Student: How can a small protein grip exposed strands, where backbone groups need hydrogen-bond partners and greasy side chains lie among polar ones? That is the problem at this site on a protease complex subunit PrcB family protein.

The target is: MFNRNKTSFHRIQVYIFLLSAALSSTFLFSGCSKQDDYPKTRDIDYTVVTGSEIPQELRKMIRERKENAFELSFSCEGELYIVKGYGKQLSPDFSITVNELYLSDNYIVFDTELYGPKQKSTSKAKSYPYIVVKTEYINKSIVFK

The starting minibinder is: QEQRFTSDDNGLTFVLYRKGGRATVFQMEKDEDEDPEEAEREFRRIVERFLRDGRDYYRVKRQ

The two are predicted to dock like this:
């Protein structure tokens, strides 16, 4: 039975009263909505950078933060580097997908997801998944979705 | 689809570029206690499983 997982905790209570309380919509409930608050103006071209392609200072910043989820931006020599880390994972089978990188009004939107296997691999190794993308410098604030 | 594998002193990385500007990244750190060749073999097995059976992966809810 899956009734307690999907039906009772969000559908009944949240729908009835948050919709009737219009003030809720002004708080941008992150857990309650998947609405696209950041309409795309255009895609941003990027490359994924790894290893020595990542500036030394940025690699140090990543090492210092990788145990927990984190987000960084770093500009160097006309390039902008954007980092998303998901913290420690209990196996190396996790991956990060970049869904989109785009401009929305005055924001860069970096949309990523973490994927894990339905069944773990045989490895007991831990991992610290992060992704670094590089683009031309854009002087805008970054929203990590 | 373009694929890129990187092995250096900091770890192993696999990048898969997809259509529509999407990219998927696997990353594993090299453990000082592990044989580097065994770590690479395990990483290749993980990547190969993903490439073969990607639908057996699920999205982890946001942190």
């Amino acid at each position: 039975m899956f009734n307690r997982n999907k039906t009772s905790f969000h559908r009944i209570q949240v729908y009835i009263f948050l919709l009737s309380a219009a003030l809720s919509s002004t708080f941008l409930f992150s857990g309650c909505s998947k609405q696209d608050d950041y309409p795309k103006t255009r895609d941003i071209d990027y490359t994924v950078v790894t290893g020595s392609e990542i500036p030394q200072e940025l690699r140090k910043m990543i090492r210092e933060r990788k145990e927990n989820a984190f987000e960084l931006s770093f500009s160097c020599e006309g390039e902008l580097y954007i980092v998303k880390g998901y913290g420690k994972q209990l196996s190396p089978d996790f991956s990060i997908t970049v869904n989109e990188l785009y401009l929305s009004d005055n924001y860069i939107v970096f949309d990523t997801e973490l994927y894990g296997p339905k069944q773990k691999s045989t490895s007991k190794a831990k991992s610290y998944p992060y992704i670094v993308v590089k683009t031309e410098y854009i002087n805008k604030s970054i929203v990590f979705k | 689809q373009e694929q890129r594998f990187t092995s250096d002193d900091n770890g192993l990385t696999f990048v898969l570029y997809r259509k529509g500007g999407r990219a998927t990244v696997f990353q594993m750190e090299k453990d000082e206690d592990e044989d580097p060749e065994e770590a690479e073999r395990e990483f290749r097995r993980i990547v190969e499983r993903f490439l073969r059976d990607g639908r057996d992966y699920y999205r982890v809810k946001r942190q």

Tutor: The binder begins by pairing its third strand with target Ile96 and Val98, and its fourth with target Leu114 and Gly116. Every structure and every effect on binding discussed here comes from computation, not measurement.

Student: What does Tyr58Arg do in the binder's fourth strand?

Tutor: It is expected to help, and becomes the current lead. Arginine keeps the backbone bond to target Gly116 and contact with Lys118, but gives up tyrosine's packing against Gly116 and Pro117. Elsewhere, binder Asp8 gains a hydrogen bond to target Ser52, so the benefit may not be local.

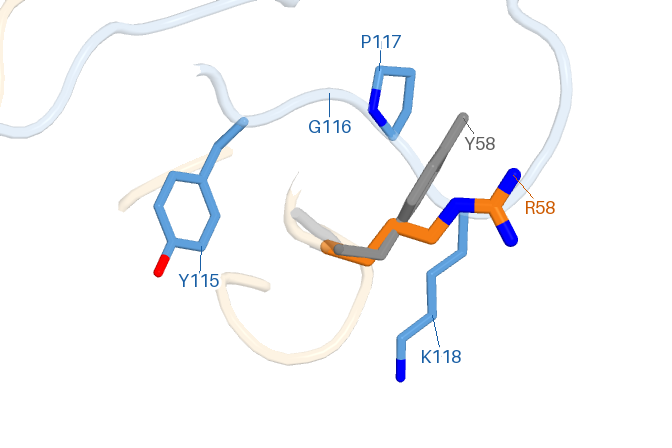
Tyr58Arg near target Gly116, Pro117 and Lys118, with the old side chain gray, the new one orange and target residues blue. Throughout, dashed lines are the polar contacts of just the one model drawn; the description keeps to bonds found in a majority of the models.

Student: And Arg22Lys, in the third strand?

Tutor: This is also expected to help, and is carried forward. Both side chains are positive and rest against target Asn99, so the contacts leave the gain unexplained.

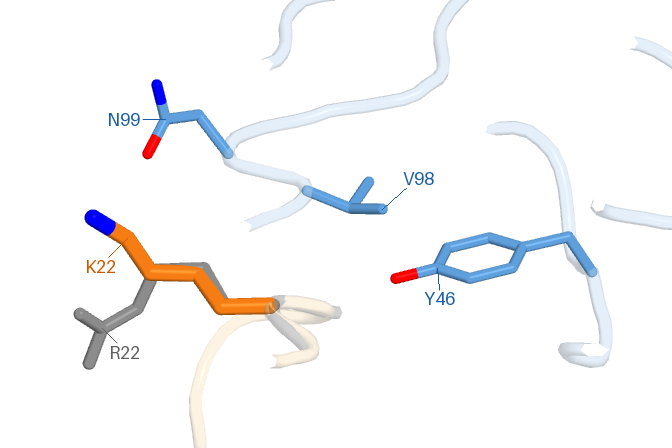
Arg22Lys beside target Tyr46, Val98 and Asn99.

Student: What about Tyr57Met, in the fourth strand?

Tutor: That is expected to hurt badly. Tyrosine lies against target Gly116 and Pro117, whereas methionine meets Tyr115 and Gly116. Aromatic rings stack well on proline, which a flexible chain may fail to imitate. Binder Asp8 also loses its bonds to target Ser52.

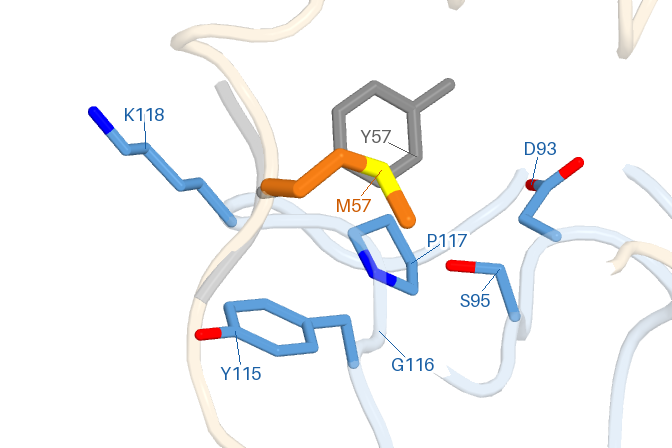
Tyr57Met with target Tyr115, Gly116 and Pro117.

Student: How does Asp56Asn fare, in the loop just before it?

Tutor: It is expected to hurt, so aspartate stays. The backbone bond to target Lys118 survives. Removing a negative charge near that lysine may be the cost, though binder Asp8 again lets go of target Ser52.

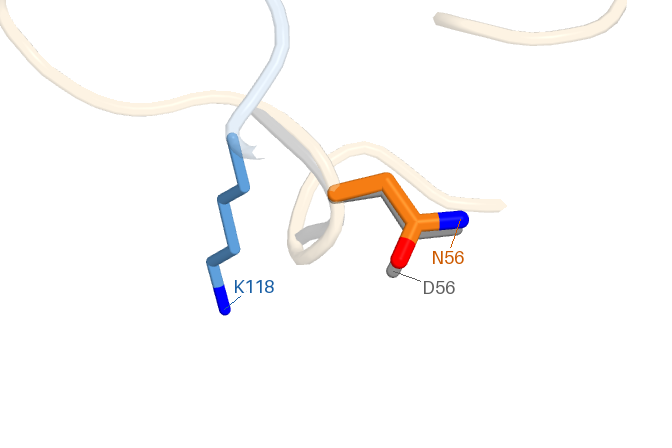
Asp56Asn beside target Lys118.

Student: What follows from Phe26Leu, in the third strand?

Tutor: The substitution is expected to hurt greatly. Phenylalanine touches target Phe94 and Ser95, while leucine reaches only Ser95. Leucine is still hydrophobic, so the ring's reach or aromatic character probably matters.

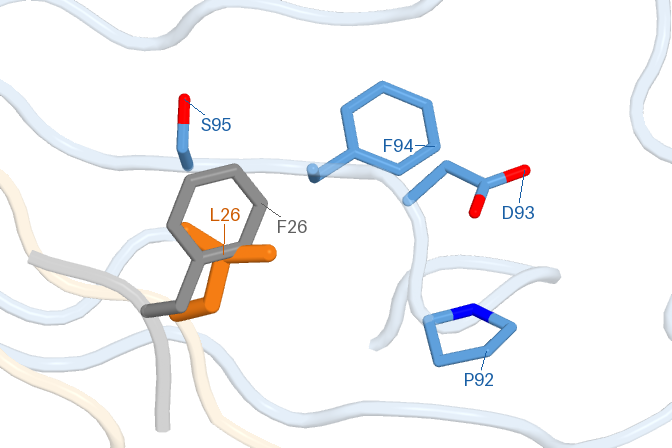
Phe26Leu with target Pro92, Asp93, Phe94 and Ser95.

Student: Suppose Arg18Thr in the second strand comes together with Ala23Ile in the third?

Tutor: Together they are expected to hurt severely, and neither is kept. Threonine loses arginine's glancing contact with target Thr97. Isoleucine retains the backbone bond to target Val98 and contact with Tyr46, but its packing shifts from Val98 to Val48. Crowding is possible, but this step cannot separate the two effects.

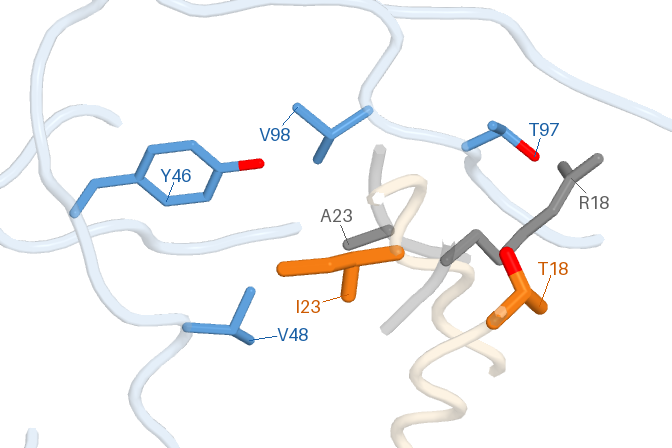
Ala23Ile and Arg18Thr with target Tyr46, Val48, Thr97 and Val98.

Student: What of Phe50Tyr in the helix, paired with Gln63Gly at the C-terminus?

Tutor: This pair is expected to help, and both enter the current lead. Position 50 loses a faint contact with target Ser95. Where glutamine has no steady partner, glycine's backbone bonds to target Tyr86 and Thr112. Binder Lys61 also gains contact with target Tyr86 and a backbone bond to Leu114. Glycine's flexibility may let the tail extend the strand pairing, though neither substitution can be credited alone.

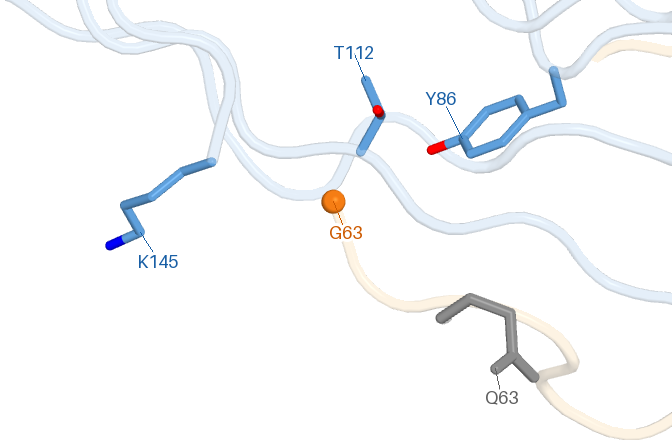
Gln63Gly near target Tyr86, Thr112 and Lys145, with the old binder laid onto the new pose.

Student: How about Val60Leu, in the fourth strand?

Tutor: It is expected to hurt a great deal. Leucine keeps valine's contacts with target Phe94, Leu114 and Tyr115 and adds Gly116, but binder Gly63 loses its bond to target Tyr86. Valine, branched close to the backbone, favors strands and may fit better here. More contact need not mean a better interface.

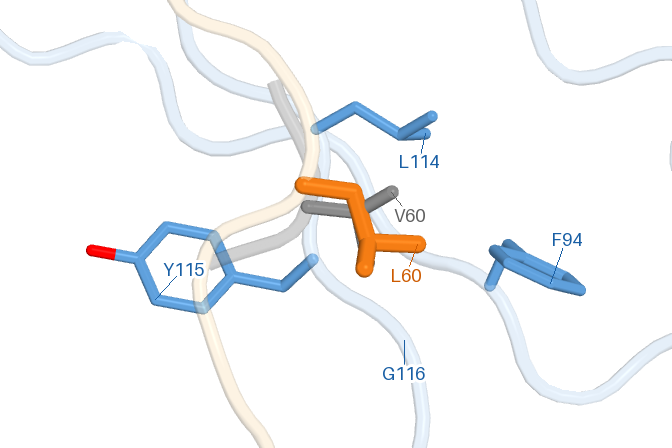
Val60Leu among target Phe94, Leu114, Tyr115 and Gly116.

Student: And the loop substitution Arg55Gln?

Tutor: That is expected to make little difference, so the current lead stands. Either residue bonds to target Lys118 through its backbone, which may be why the side chain matters little.

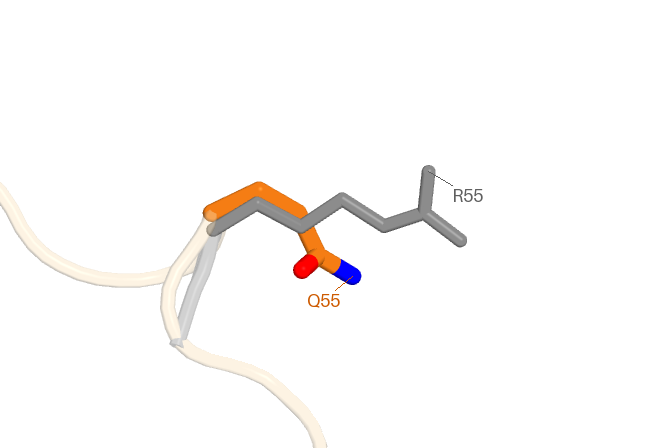
Arg55Gln, with no target residue close enough to be drawn.

Student: What does Val15Ile do in the second strand?

Tutor: It is expected to hurt. Both residues sit against target Val48, so the extra carbon finds no new partner. Binder Gln27 gains bonds to target Tyr130, but binder Asp8 loses target Gly51 and Ser52. The added bulk may nudge the neighboring strand.

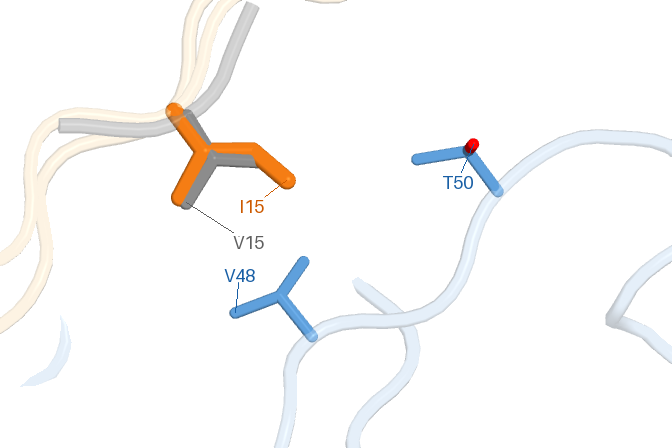
Val15Ile beside target Val48 and Thr50.

Student: What happens at the terminus with Gly63His?

Tutor: Histidine is expected to hurt. It makes no lasting contact, and glycine's bonds to target Tyr86 and Thr112 disappear, along with binder Lys61's pairing with target Leu114. This supports the idea that the tail settles more easily without a side chain here.

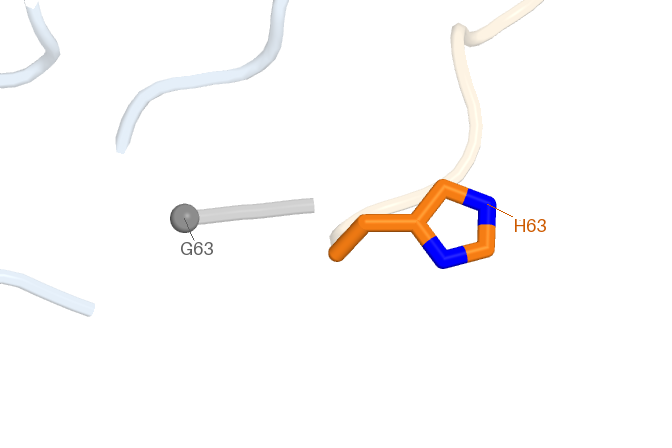
Gly63His, with the old binder laid onto the new pose and no target residue near enough to draw.

Student: How does Phe26Leu fare on the current lead, with its altered tail?

Tutor: Again it is expected to hurt greatly. Contact with target Phe94 vanishes while Ser95 remains, and binder Asp8 and Asn10 lose bonds to target Ser52. The same result in two backgrounds strengthens the case for the ring.

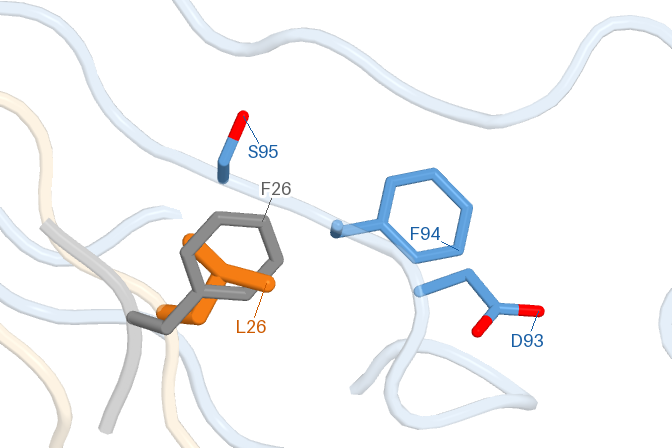
Phe26Leu beside target Asp93, Phe94 and Ser95.

Student: What about Arg58Pro, in the fourth strand?

Tutor: Its effect is expected to be about neutral, and arginine stays. Proline trades contact with target Lys118 for Gly116 and Pro117. The backbone bond to Gly116 persists, presumably through proline's carbonyl, since it has no amide hydrogen. A positive charge therefore seems unnecessary here.

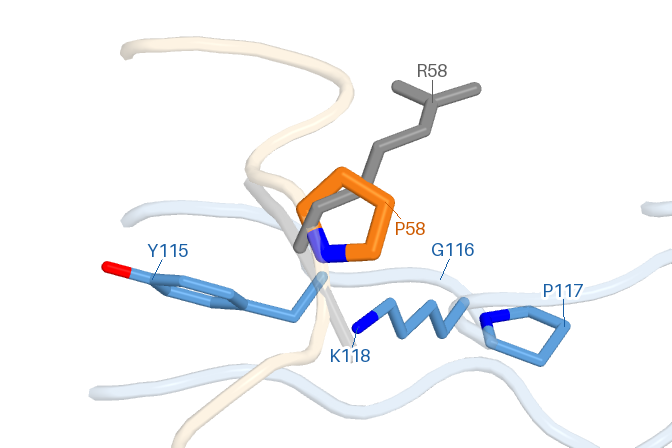
Arg58Pro with target Gly116, Pro117 and Lys118.

Student: And Lys22Val, in the third strand?

Tutor: This step is expected to hurt badly. Lysine lies against target Asn99, while valine only grazes it and nearby Tyr46, Thr97 and Val98. Arginine also reaches Asn99, which suggests that length matters, although length does not explain lysine's advantage over arginine.

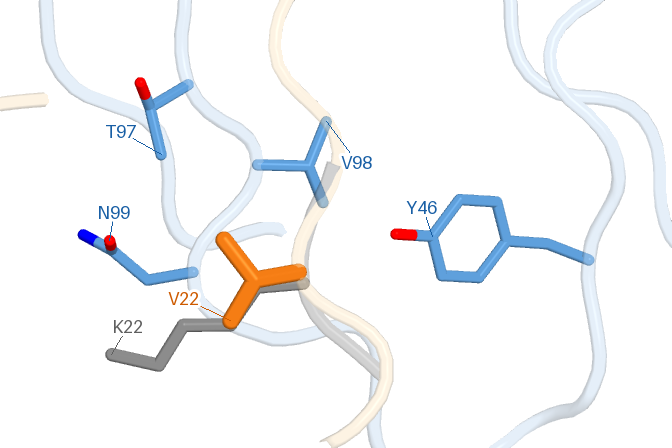
Lys22Val near target Tyr46, Thr97, Val98 and Asn99.

Student: Next door, what does Ala23Val do?

Tutor: Valine is expected to help, and joins the current lead. It keeps the backbone bond to target Val98 without adding contacts of its own. Elsewhere, binder Lys22 gains a hydrogen bond to target Asn99 and binder Glu29 meets target Tyr130, while losses include binder Arg4's salt bridge to target Glu53. Valine may steady the strand. Isoleucine also favors strands, but it is larger, and its result is entangled with Arg18Thr.

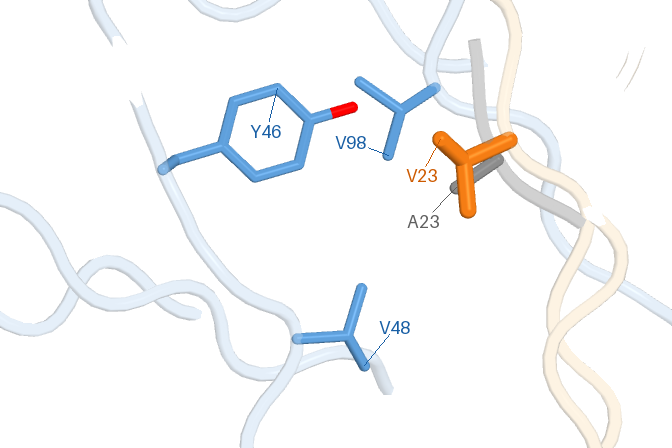
Ala23Val with target Tyr46, Val48 and Val98.

Student: What comes of Thr24Asp, one position along?

Tutor: It is expected to hurt severely, even though both residues hydrogen-bond to target Thr97. Aspartate suits strands poorly and its charge is costly to shield from water, either of which could contribute. Binder Asp8 also loses its bonds to target Ser52.

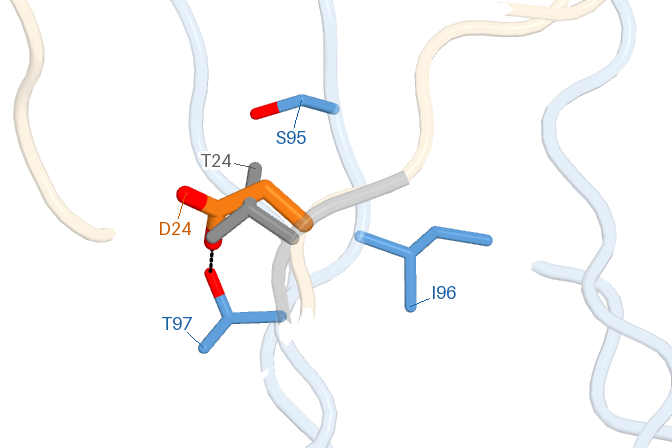
Thr24Asp beside target Ser95, Ile96 and Thr97.

Student: What about Asp8Phe, in the first strand?

Tutor: That is expected to hurt. The ring still touches target Gly51 and Ser52 and reaches Arg59, but cannot reproduce aspartate's hydrogen bonds to Ser52. Binder Asn10 loses its hold on those same residues. This patch appears to prefer a small polar partner.

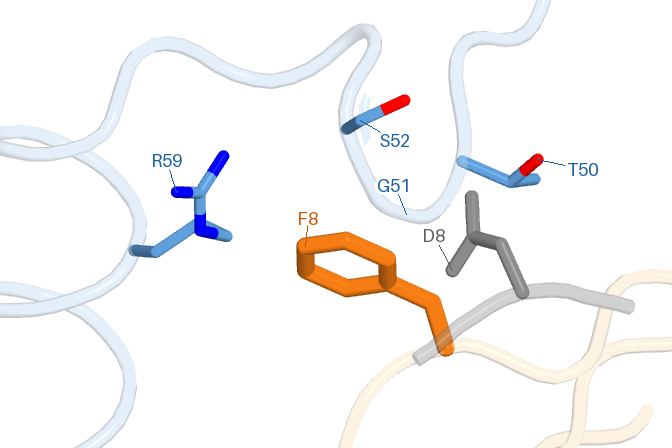
Asp8Phe with target Thr50, Gly51, Ser52 and Arg59.

Student: And Val60Leu, now that the binder carries Val23?

Tutor: It is still expected to hurt a great deal. Valine here touches target Leu114 and Tyr115, and leucine adds Phe94 and Gly116, while distant binder Glu29 loses target Tyr130. The longer side chain may shift how the binder sits.

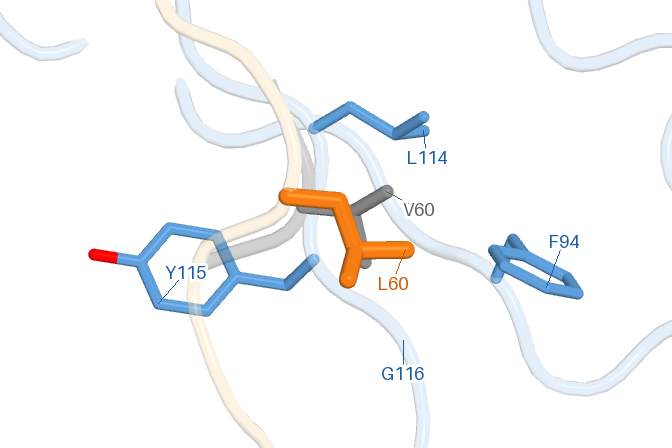
Val60Leu against target Phe94, Leu114, Tyr115 and Gly116.

Student: Which design comes out best overall?

Tutor: The one carrying Arg22Lys, Ala23Val, Phe50Tyr, Tyr58Arg and Gln63Gly. It is predicted to bind far better than the start, and its interface is modelled with confidence.

Its sequence is: QEQRFTSDDNGLTFVLYRKGGKVTVFQMEKDEDEDPEEAEREFRRIVERYLRDGRDYRRVKRG

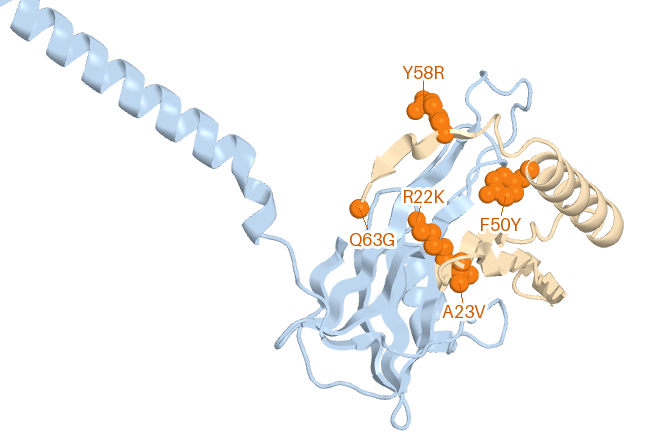
The whole final complex, with the target pale blue, the binder pale orange and side chains that differ from the start as orange spheres.

Student: So what does this target want from a binder?

Tutor: The predictions favor backbone pairing along two strands. Binder Val23 and Val25 pair with target Val98 and Ile96, while the stretch from binder Asp56 to Gly63 follows target Lys118, Gly116, Leu114 and Thr112.

Around that frame, they favor aromatic rings at binder positions 26 and 57, facing target Phe94 and Pro117, compact valines at binder positions 15, 23 and 60, and glycine at 63. The preferred polar residues are Lys22 for target Asn99, Thr24 for target Thr97, Asp56 near target Lys118, and Asp8 for target Ser52. Those Ser52 bonds vanish in many poorer designs, but also with the neutral Arg58Pro, so their loss alone does not decide an outcome. Binder position 55 tolerates glutamine, and 58 accepts arginine or proline.

The predictions argue against swapping those rings for aliphatic chains, enlarging Val15 or Val60, replacing Lys22 with a short hydrophobe, neutralizing Asp56, placing aspartate at 24, or adding bulk at 8 or 63.